Mutational analysis of a minibinder against a Bacillaceae group-specific protein

The target is a group-specific protein from Bacillaceae.

Target sequence: MKYETEQALRVKSLAMDVIEELMKDEPCYEARDLKQVSELFARCICDLVNVYTNISEDHQTTLSGTVIKARIGYNTLLKNTSINVRNNKHIEKRD

Starting minibinder sequence: DNNSIITVYIEITDKDGKTYDVIINLDFEEKAALIEVIDADGKTSDGVVSFAGGEGTFSTDEITIKITLLSDNKVKITVTLKDGTTLDVDVTKN

The two are predicted to dock like this:
Amino acid sequence: MKYETEQALRVKSLAMDVIEELMKDEPCYEARDLKQVSELFARCICDLVNVYTNISEDHQTTLSGTVIKARIGYNTLLKNTSINVRNNKHIEKRD
Amino acid sequence: DNNSIITVYIEITDKDGKTYDVIINLDFEEKAALIEVIDADGKTSDGVVSFAGGEGTFSTDEITIKITLLSDNKVKITVTLKDGTTLDVDVTKN
């Protein structure tokens, strides 16, 4: 399938981007960020196996979610914008 | 540098003093979000929702999270607890 192949290749490209980022000499990552990346990519592997084995009945929805998880995983290793909110508090923006 | 993703950390407390942690990773390029909820007992739930059609909703028995697309770079996040406690957050990608 052309769409399915394109989305799966996007996931591979993002996994290769993670590998490239982790092979850099300088960066030091927080343990919680490495845990998140590991979990998200483990879930991506589960998604891809479910698509390959037809356990997933909706390949397009599954692969769309897989791409999102891979994008978030890669961006966890990069500088992200984050916002913290509580009841009755305004939005705070930070790098 | 990829700035299409914004992470929102929300702490919401219900009328009984129970606290929920919600982590939302908004992907403005894909118009989708990864939503994670940690309830007062430490149990986690998560899901991916699309808001490309205008809105997306993630629900558990205790919490509902709605993401509404307001413009190409702006969303509203609405968190509602079963006791009626509600929090609205507007998020703009610059």
């Amino acid at each position: 399938m052309k769409y399915e192949t394109e989305q799966a290749l996007r996931v591979k490209s993002l996994a290769m981007d993670v590998i490239e980022e982790l092979m850099k000499d300088e960066p030091c990552y927080e343990a919680r960020d490495l845990k998140q990346v590991s979990e998200l990519f483990a879930r991506c592997i589960c998604d891809l196996v479910n698509v390959y084995t037809n356990i997933s009945e909706d390949h397009q929805t599954t692969l769309s979610g897989t791409v999102i998880k891979a994008r978030i995983g890669y961006n966890t290793l990069l500088k992200n914008t984050s916002i913290n909110v509580r009841n009755n508090k305004h939005i705070e923006k930070r790098d | 540098d990829n700035n299409s993703i914004i992470t929102v950390y929300i702490e919401i407390t219900d009328k009984d003093g129970k606290t929920y942690d919600v982590i939302i990773n908004l992907d403005f390029e894909e118009k989708a979000a990864l939503i994670e909820v940690i309830d007062a007992d430490g149990k986690t739930s998560d899901g991916v929702v699309s808001f490309a059609g205008g809105e997306g909703t993630f629900s558990t028995d205790e919490i509902t999270i709605k993401i509404t697309l307001l413009s190409d770079n702006k969303v509203k996040i609405t968190v509602t607890l079963k006791d009626g406690t509600t929090l609205d957050v507007d998020v703009t990608k610059n």

All structures, and the binding outcomes drawn from them, are computed rather than measured.

Design 1 introduces p.Glu11Gln, p.Asp27Leu, p.Asp46Glu and p.Asp90Leu into the starting binder, the initial baseline. Predicted affinity for the target is greatly worsened. In the baseline, binder Glu11, Asp27 and Asp46 form salt bridges with target Arg86, Arg71 and Arg43, respectively, while Asp90 has no stable contact. Removing two charges that complement target arginines may be costly, but the mutant cannot be placed reliably on the target, so the cause is unresolved.

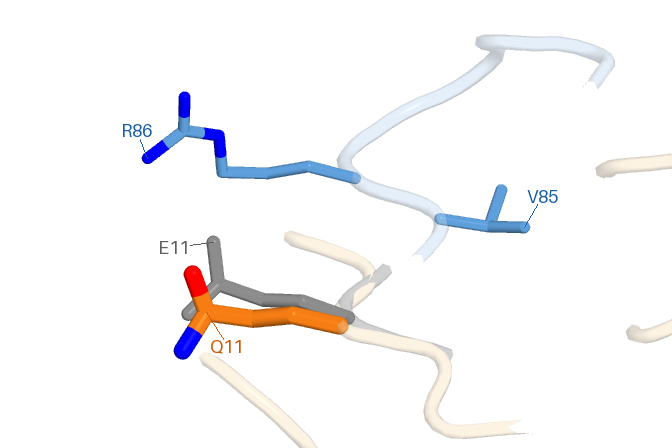
Binder p.Glu11Gln beside target Val85 and Arg86, with the old side chain gray, the new one orange and target residues blue. Throughout, dashed lines are the polar contacts of just the one model drawn; the discussion ignores those that don't recur across predictions.

Design 2, with p.Ile5Asp and p.Val89Tyr, is evaluated for its effect on binding, and the predicted call is strongly unfavorable. Binder Ile5, on strand 1, originally rests against target Arg71, Ile72 and Asn75, and Val89, on strand 8, against target Val85. No dependable complex emerges. Aspartate plausibly gives up useful nonpolar surface, and tyrosine may crowd a site that accommodates valine.

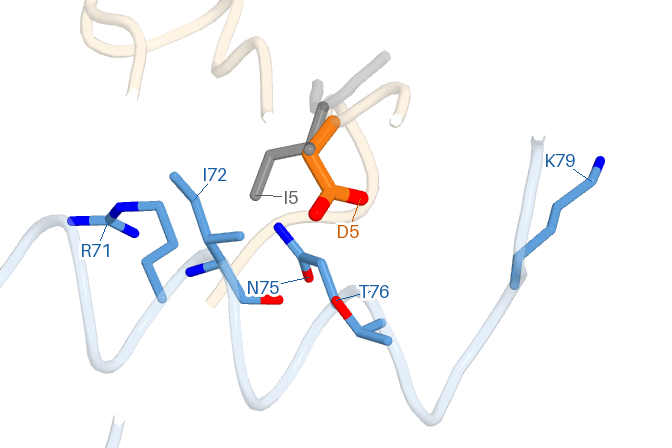
Binder p.Ile5Asp with target Arg71, Ile72, Asn75, Thr76 and Lys79.

Design 3, the mutant combining p.Val8Tyr, p.Ile10Val, p.Asp27Trp and p.Val48Tyr, is classified as strongly affinity-reducing in the prediction. Binder Val8 and Ile10 only graze the target in the baseline, whereas Asp27 pairs with target Arg71 and Val48 lies on the target helix at Gly65 and Ile68. Three new aromatic rings may be too bulky for the fold or the interface, although the mutant's placement is too uncertain to tell.

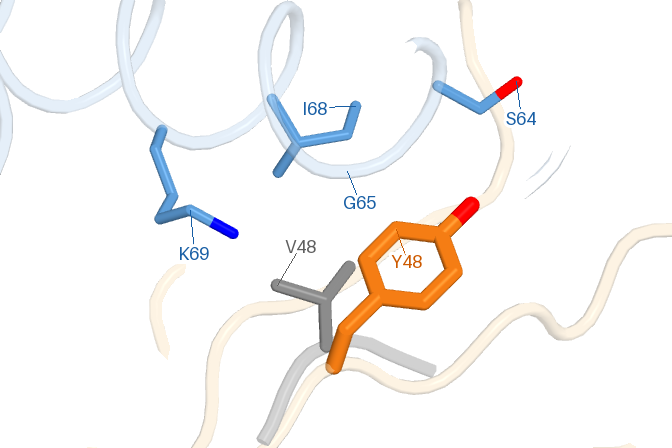
Binder p.Val48Tyr overlaid on the baseline pose, with target Ser64, Gly65, Ile68 and Lys69.

Design 4 carries p.Val8Glu, p.Ile10Pro, p.Glu30Lys and p.Val89Lys. Predicted affinity is greatly worsened, and no binding mode is well defined. Lysine reverses the charge of binder loop residue Glu30, which paired with target Arg10, and a second lysine replaces the nonpolar contact with target Val85. Proline may also distort binder strand 1, whose backbone pairs with the target's strand. Any of these could contribute.

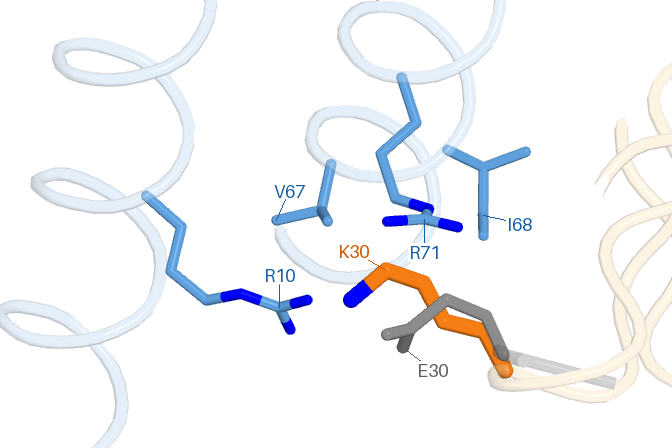
Binder p.Glu30Lys overlaid on the baseline pose, with target Arg10, Val67, Ile68 and Arg71.

Design 5 tests p.Asn3Ser, p.Thr13Gln, p.Asn25Trp and p.Val48Phe, and the call on predicted binding is unfavorable. Binder Ser3 gains a hydrogen bond to target Asn75, and Trp25 reaches target Gln36 as well as Ile72. Binder Gln13 and Phe48 keep their predecessors' partners. Elsewhere, binder Asn2 and Glu30 lose their packing against target Asn75 and Arg71, respectively, so the new contacts may come at the expense of fit in the loops.

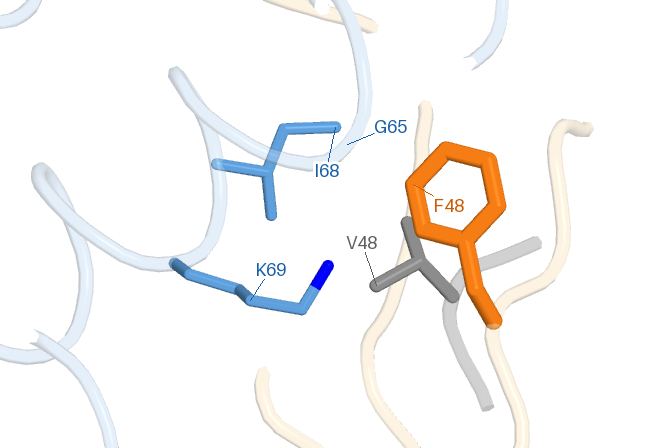
Binder p.Val48Phe with target Gly65, Ile68 and Lys69.

Design 6, bearing p.Asn2Phe, p.Thr13Ser, p.Glu30Gln and p.Leu34Met, has a computed classification of strongly affinity-reducing. In the baseline, binder Asn2 touches target Asn75, Thr13 makes a backbone hydrogen bond to target Asn87, and Leu34 covers target Ile72. Glutamine cannot reproduce the salt bridge from binder Glu30 to target Arg10, which offers one explanation, but there is no trustworthy mutant complex to check it against.

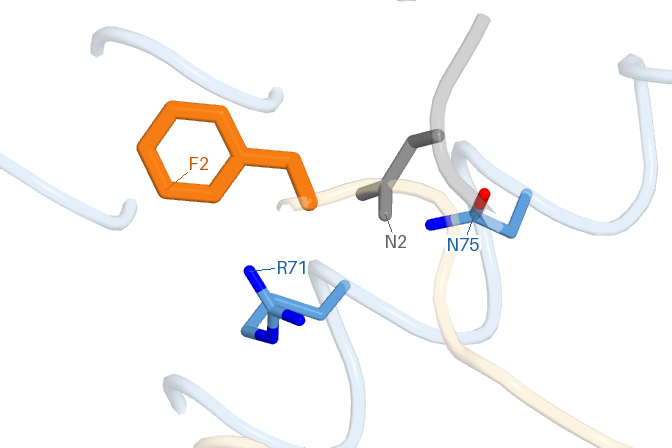
Binder p.Asn2Phe overlaid on the baseline pose, with target Arg71 and Asn75.

Design 7 introduces p.Asp1Ser, p.Thr7Ile, p.Tyr9Arg and p.Ala32Glu. Predicted affinity is greatly improved, and all four mutations enter the baseline. Binder Ser1 gains a backbone hydrogen bond with target Leu78. On strand 1, Ile7 and Arg9 preserve the backbone pairing, with Ile7 adding contact with target Asn80 and Arg9 exchanging tyrosine's packing for a salt bridge to target Asp33 and a hydrogen bond to Gln36. On strand 3, Glu32 pairs with target Arg71, where alanine touched target Ile68. Better charge complementarity may help, but the whole binder shifts, losing some N-terminal contacts, and no single mutation can be credited.

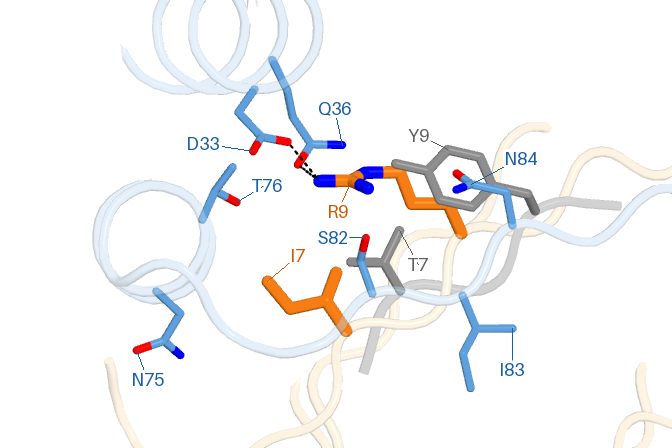
Binder p.Tyr9Arg and p.Thr7Ile with target Asp33, Gln36, Asn75 and Ser82 to Asn84.

Design 8, with p.Ile12Met and p.Asn25His, receives a strongly unfavorable call for predicted binding. Binder Met12 still meets target Asn87, and His25 retains both the contact with target Ile72 and the hydrogen bond to Asn75. These local contacts do not explain the decline. Contacts elsewhere with target Gln36, Arg43 and Lys69 disappear, which suggests altered seating of the binder's sheet.

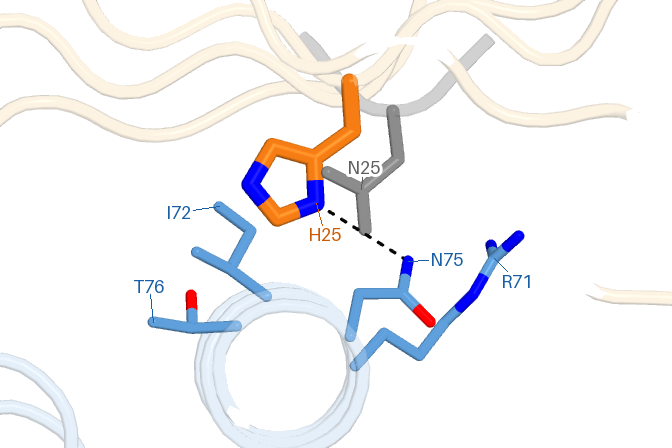
Binder p.Asn25His with target Arg71, Ile72, Asn75 and Thr76.

Design 9, the p.Glu32Pro and p.Leu87Ser mutant, is predicted to be strongly affinity-reducing. Proline removes the carboxylate that paired with target Arg71 and is poorly suited to a strand. Serine lacks the nonpolar bulk with which binder Leu87 met target Val85 and Asn87. Either could be responsible, as the model settles on no reliable arrangement.

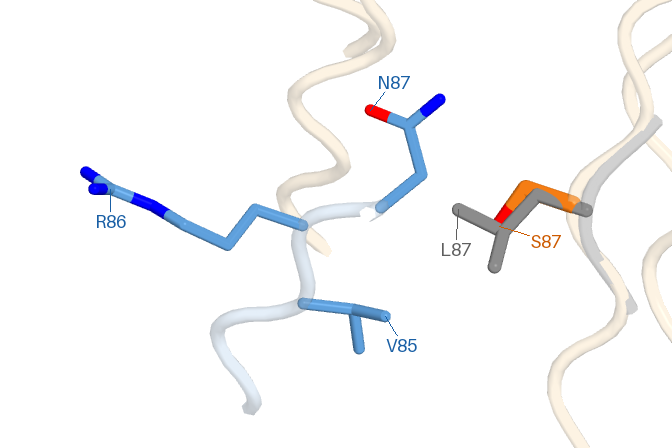
Binder p.Leu87Ser overlaid on the baseline pose, with target Val85, Arg86 and Asn87.

Design 10 carries p.Ile6Leu and p.Arg9Ile. Predicted affinity is roughly maintained, and the baseline is unchanged. Binder Leu6 touches target Thr81 in addition to Ile83. Binder Ile9 keeps the backbone bonds to target Ile83 and Val85 but loses the polar links to Asp33 and Gln36. The arginine thus appears dispensable, perhaps because repulsion from nearby target Arg32 offsets its salt bridge, although Leu6 could be compensating.

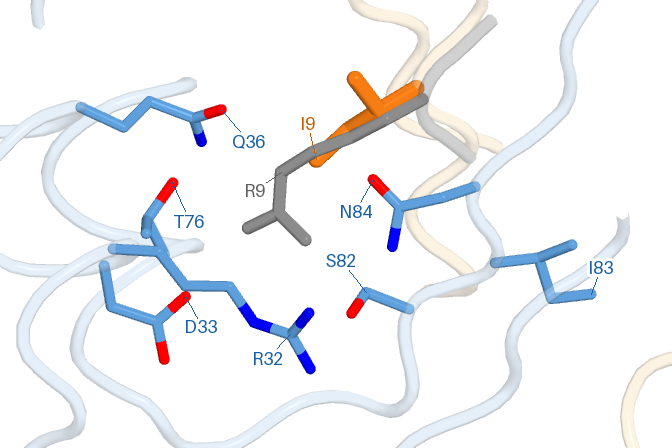
Binder p.Arg9Ile with target Arg32, Asp33, Gln36 and Ser82 to Asn84.

Design 11 tests p.Ser1Asp, p.Arg9Asn, p.Thr13Glu and p.Leu87Ile, and the call on predicted binding is approximately neutral, so none is retained. Binder Asp1 loses the bond to target Leu78, while Asn9 hydrogen-bonds to target Gln36 and Asn84 and preserves the strand pairing. Binder Glu13 and Ile87 keep the earlier contacts. Again, the backbone at position 9 seems to matter more than its charge.

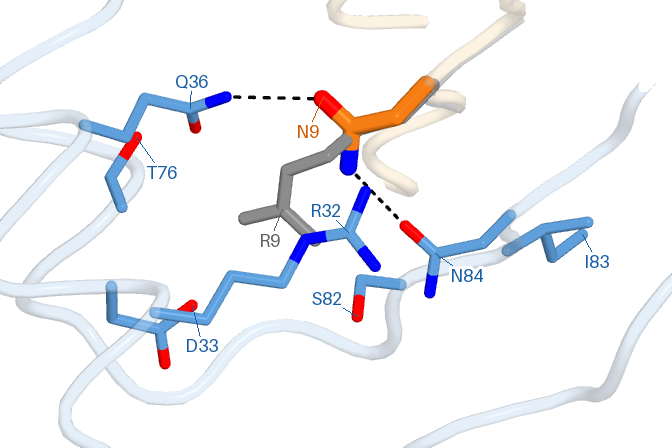
Binder p.Arg9Asn with target Arg32, Asp33, Gln36 and Ser82 to Asn84.

Design 12, combining p.Thr44Ser and p.Asp46Ala, is classified as affinity-enhancing in the prediction and becomes the baseline. Both mutations shorten side chains on binder strand 4. Ser44 largely withdraws from target Arg43 and Lys69, and Ala46 gives up a salt bridge to Lys69 while staying against target Gly65 and Ile68. Meanwhile, target Arg43 gains a salt bridge with binder Glu36 and contact with binder Ile38. Smaller residues may let the sheet settle more comfortably on the helices, and alanine avoids the cost of partly burying a charge, but the two effects are not separated.

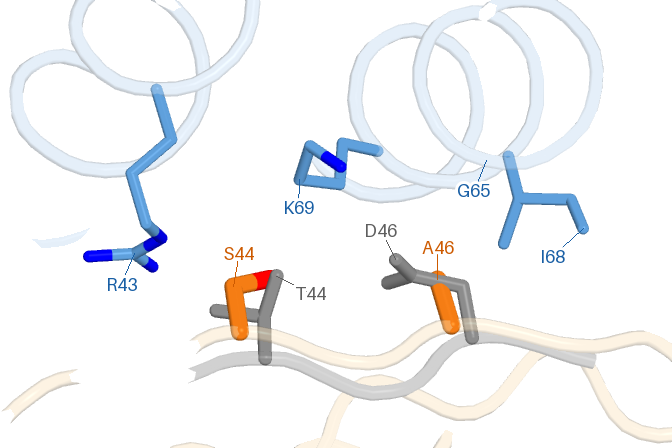
Binder p.Asp46Ala and p.Thr44Ser with target Arg43, Gly65, Ile68 and Lys69.

Design 13 introduces p.Ile6Glu and p.Val48Pro. Predicted affinity is worsened. Binder Glu6 trades packing against target Thr81 and Ile83 for a salt bridge with Lys79, and neighboring binder Ile7 loses its backbone bond to Thr81. Pro48 still contacts target Ile68 but may strain binder strand 4. The new ion pair apparently does not make up for these changes.

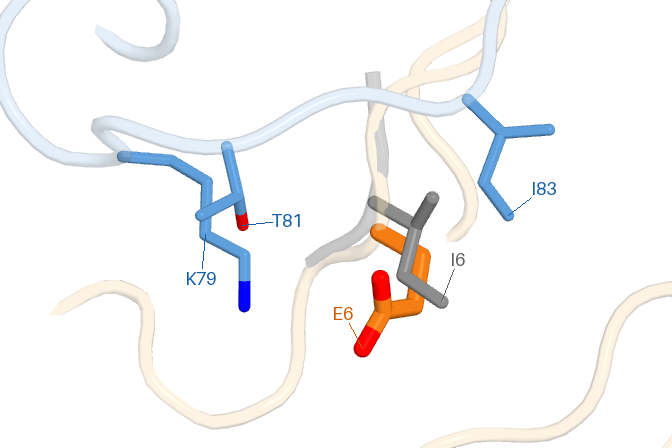
Binder p.Ile6Glu with target Lys79, Thr81 and Ile83.

Design 14, with p.Ser1Asp, p.Ile6Val, p.Ile7Val and p.Gly47Ala, is evaluated for binding, and the predicted call is unfavorable. Binder positions 1 and 47 have little target contact before or after, and Val6 keeps the partners of Ile6. Binder Val7 preserves the backbone pairing but no longer reaches target Asn75. Isoleucine's extra carbon may therefore help span the target's strand and helix, though this change is not isolated.

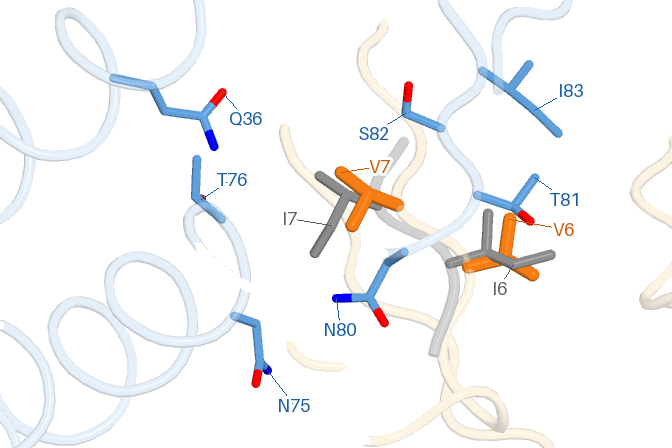
Binder p.Ile7Val and p.Ile6Val with target Asn75, Thr76 and Asn80 to Ile83.

Design 15, the p.Ile10Leu and p.Ile23Tyr mutant, has a computed classification of affinity-reducing. Binder Leu10 engages target Val85 more fully, and Tyr23, on strand 2, meets target Gln36 as isoleucine did. Binder Ile6 loses touch with target Thr81, but other packing is gained, so the contacts offer no clear explanation.

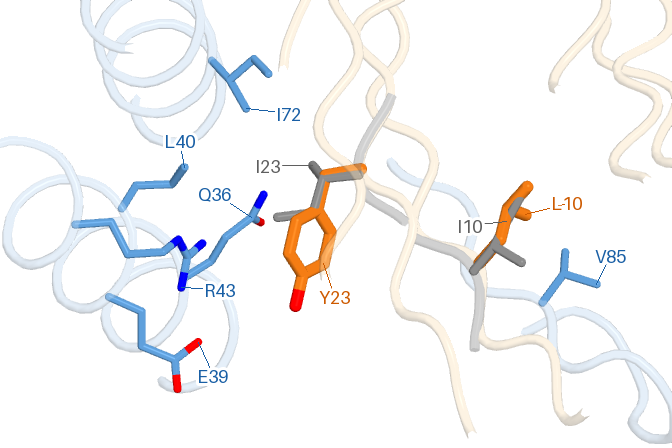
Binder p.Ile23Tyr and p.Ile10Leu with target Gln36, Glu39, Leu40, Arg43, Ile72 and Val85.

Design 16 carries p.Ser1Val, p.Glu11Thr, p.Ile38Trp and p.Thr85Asn. Predicted affinity is worsened. Binder Thr11 keeps its backbone bonds but only rests against target Arg86, where glutamate formed a salt bridge. Binder Trp38 spreads over target Glu39, Leu40 and Arg43, while the bridge from binder Glu36 to Arg43 disappears. Binder positions 1 and 85 remain peripheral. The added aromatic surface seems a poor exchange for these charge pairs.

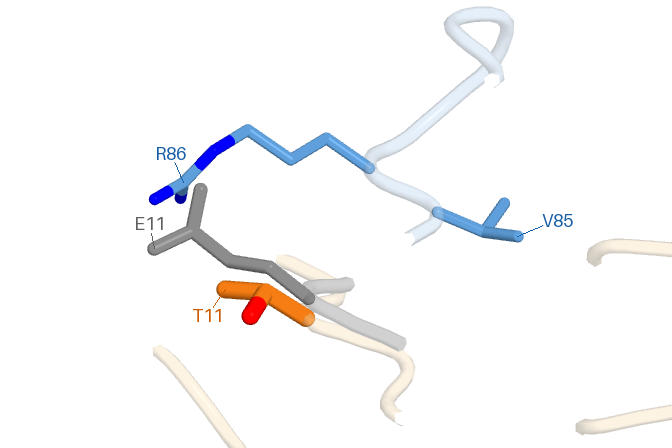
Binder p.Glu11Thr with target Val85 and Arg86.

Design 17 tests p.Asn2Gln, p.Ile5Leu, p.Ile6Asn and p.Leu34Tyr, and the call on predicted binding is strongly unfavorable. Binder Gln2 loses a backbone hydrogen bond to target Asn80, although Leu5 gains one, and polar Asn6 abandons target Ile83. Binder Tyr34 adds target Ile68 to its contacts, while the flanking Glu32 and Glu36 lose their bridges to target Arg71 and Arg43. The larger ring may be holding strand 3 away from these arginines.

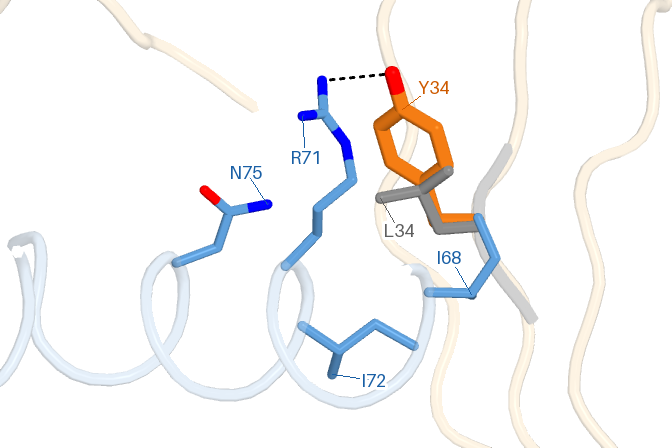
Binder p.Leu34Tyr with target Ile68, Arg71, Ile72 and Asn75.

Design 18, bearing p.Ile7Thr, p.Arg9Tyr, p.Leu34Val and p.Glu36Ala, is predicted to be strongly affinity-reducing. Backbone pairing persists, and binder Tyr9 remains well engaged, including a hydrogen bond to target Asp33. However, Thr7 loses packing against target Asn75 and Ser82, Val34 falls short of target Arg71, and Ala36 cannot pair with target Arg43. Strand pairing alone appears insufficient when the supporting side chains are trimmed.

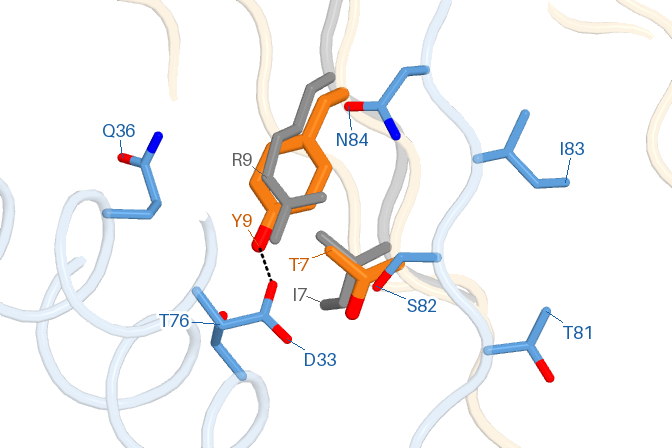
Binder p.Arg9Tyr and p.Ile7Thr with target Asp33, Gln36, Thr76 and Thr81 to Asn84.

Design 19 introduces p.Ile7Val, p.Glu32Arg, p.Leu87Arg and p.Asn94Met. Predicted affinity is greatly worsened. Binder Arg32 has no stable partner, consistent with repulsion replacing the attraction to target Arg71. Binder Arg87 retains target Val85 but loses Asn87, and binder position 94 stays outside the interface. The strand pairing also frays at both ends, as binder Val7 and Glu11 lose backbone bonds to target Thr81 and Asn87, respectively.

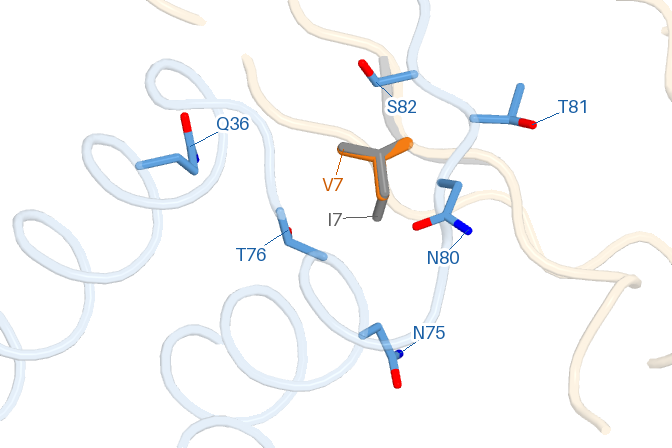
Binder p.Ile7Val with target Gln36, Asn75, Thr76 and Asn80 to Ser82.

The best overall is design 12, which differs from the start by p.Asp1Ser, p.Thr7Ile, p.Tyr9Arg, p.Ala32Glu, p.Thr44Ser and p.Asp46Ala. Its predicted binding is far better than that of the starting binder, and its interface is modelled with confidence.

Final sequence: SNNSIIIVRIEITDKDGKTYDVIINLDFEEKEALIEVIDADGKSSAGVVSFAGGEGTFSTDEITIKITLLSDNKVKITVTLKDGTTLDVDVTKN

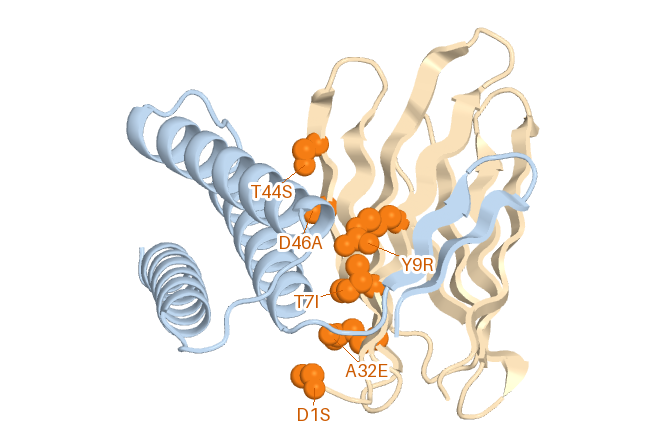
The final complex, with the target pale blue, the binder pale orange and side chains that differ from the start as orange spheres.

The predictions favor a binder whose first strand pairs, through the backbone of positions 7, 9 and 11, with target Thr81, Ile83, Val85 and Asn87. Side-chain preferences are inferred from combined mutations. They point to isoleucine at binder position 7, isoleucine or leucine at 6 and 87, and valine at 89 and 91, giving nonpolar cover along the target strand. Binder position 9 accepts arginine, isoleucine or asparagine.

Around this pairing, the predictions favor binder glutamates at 11, 32 and 36, facing target Arg86, Arg71 and Arg43, together with leucine at 34 against target Ile72 and small residues at 44 and 46 beside the helices. They disfavor designs that remove or reverse those charges, put proline in a strand, make the nonpolar contacts polar, or crowd the helix-facing sheet with large aromatic side chains.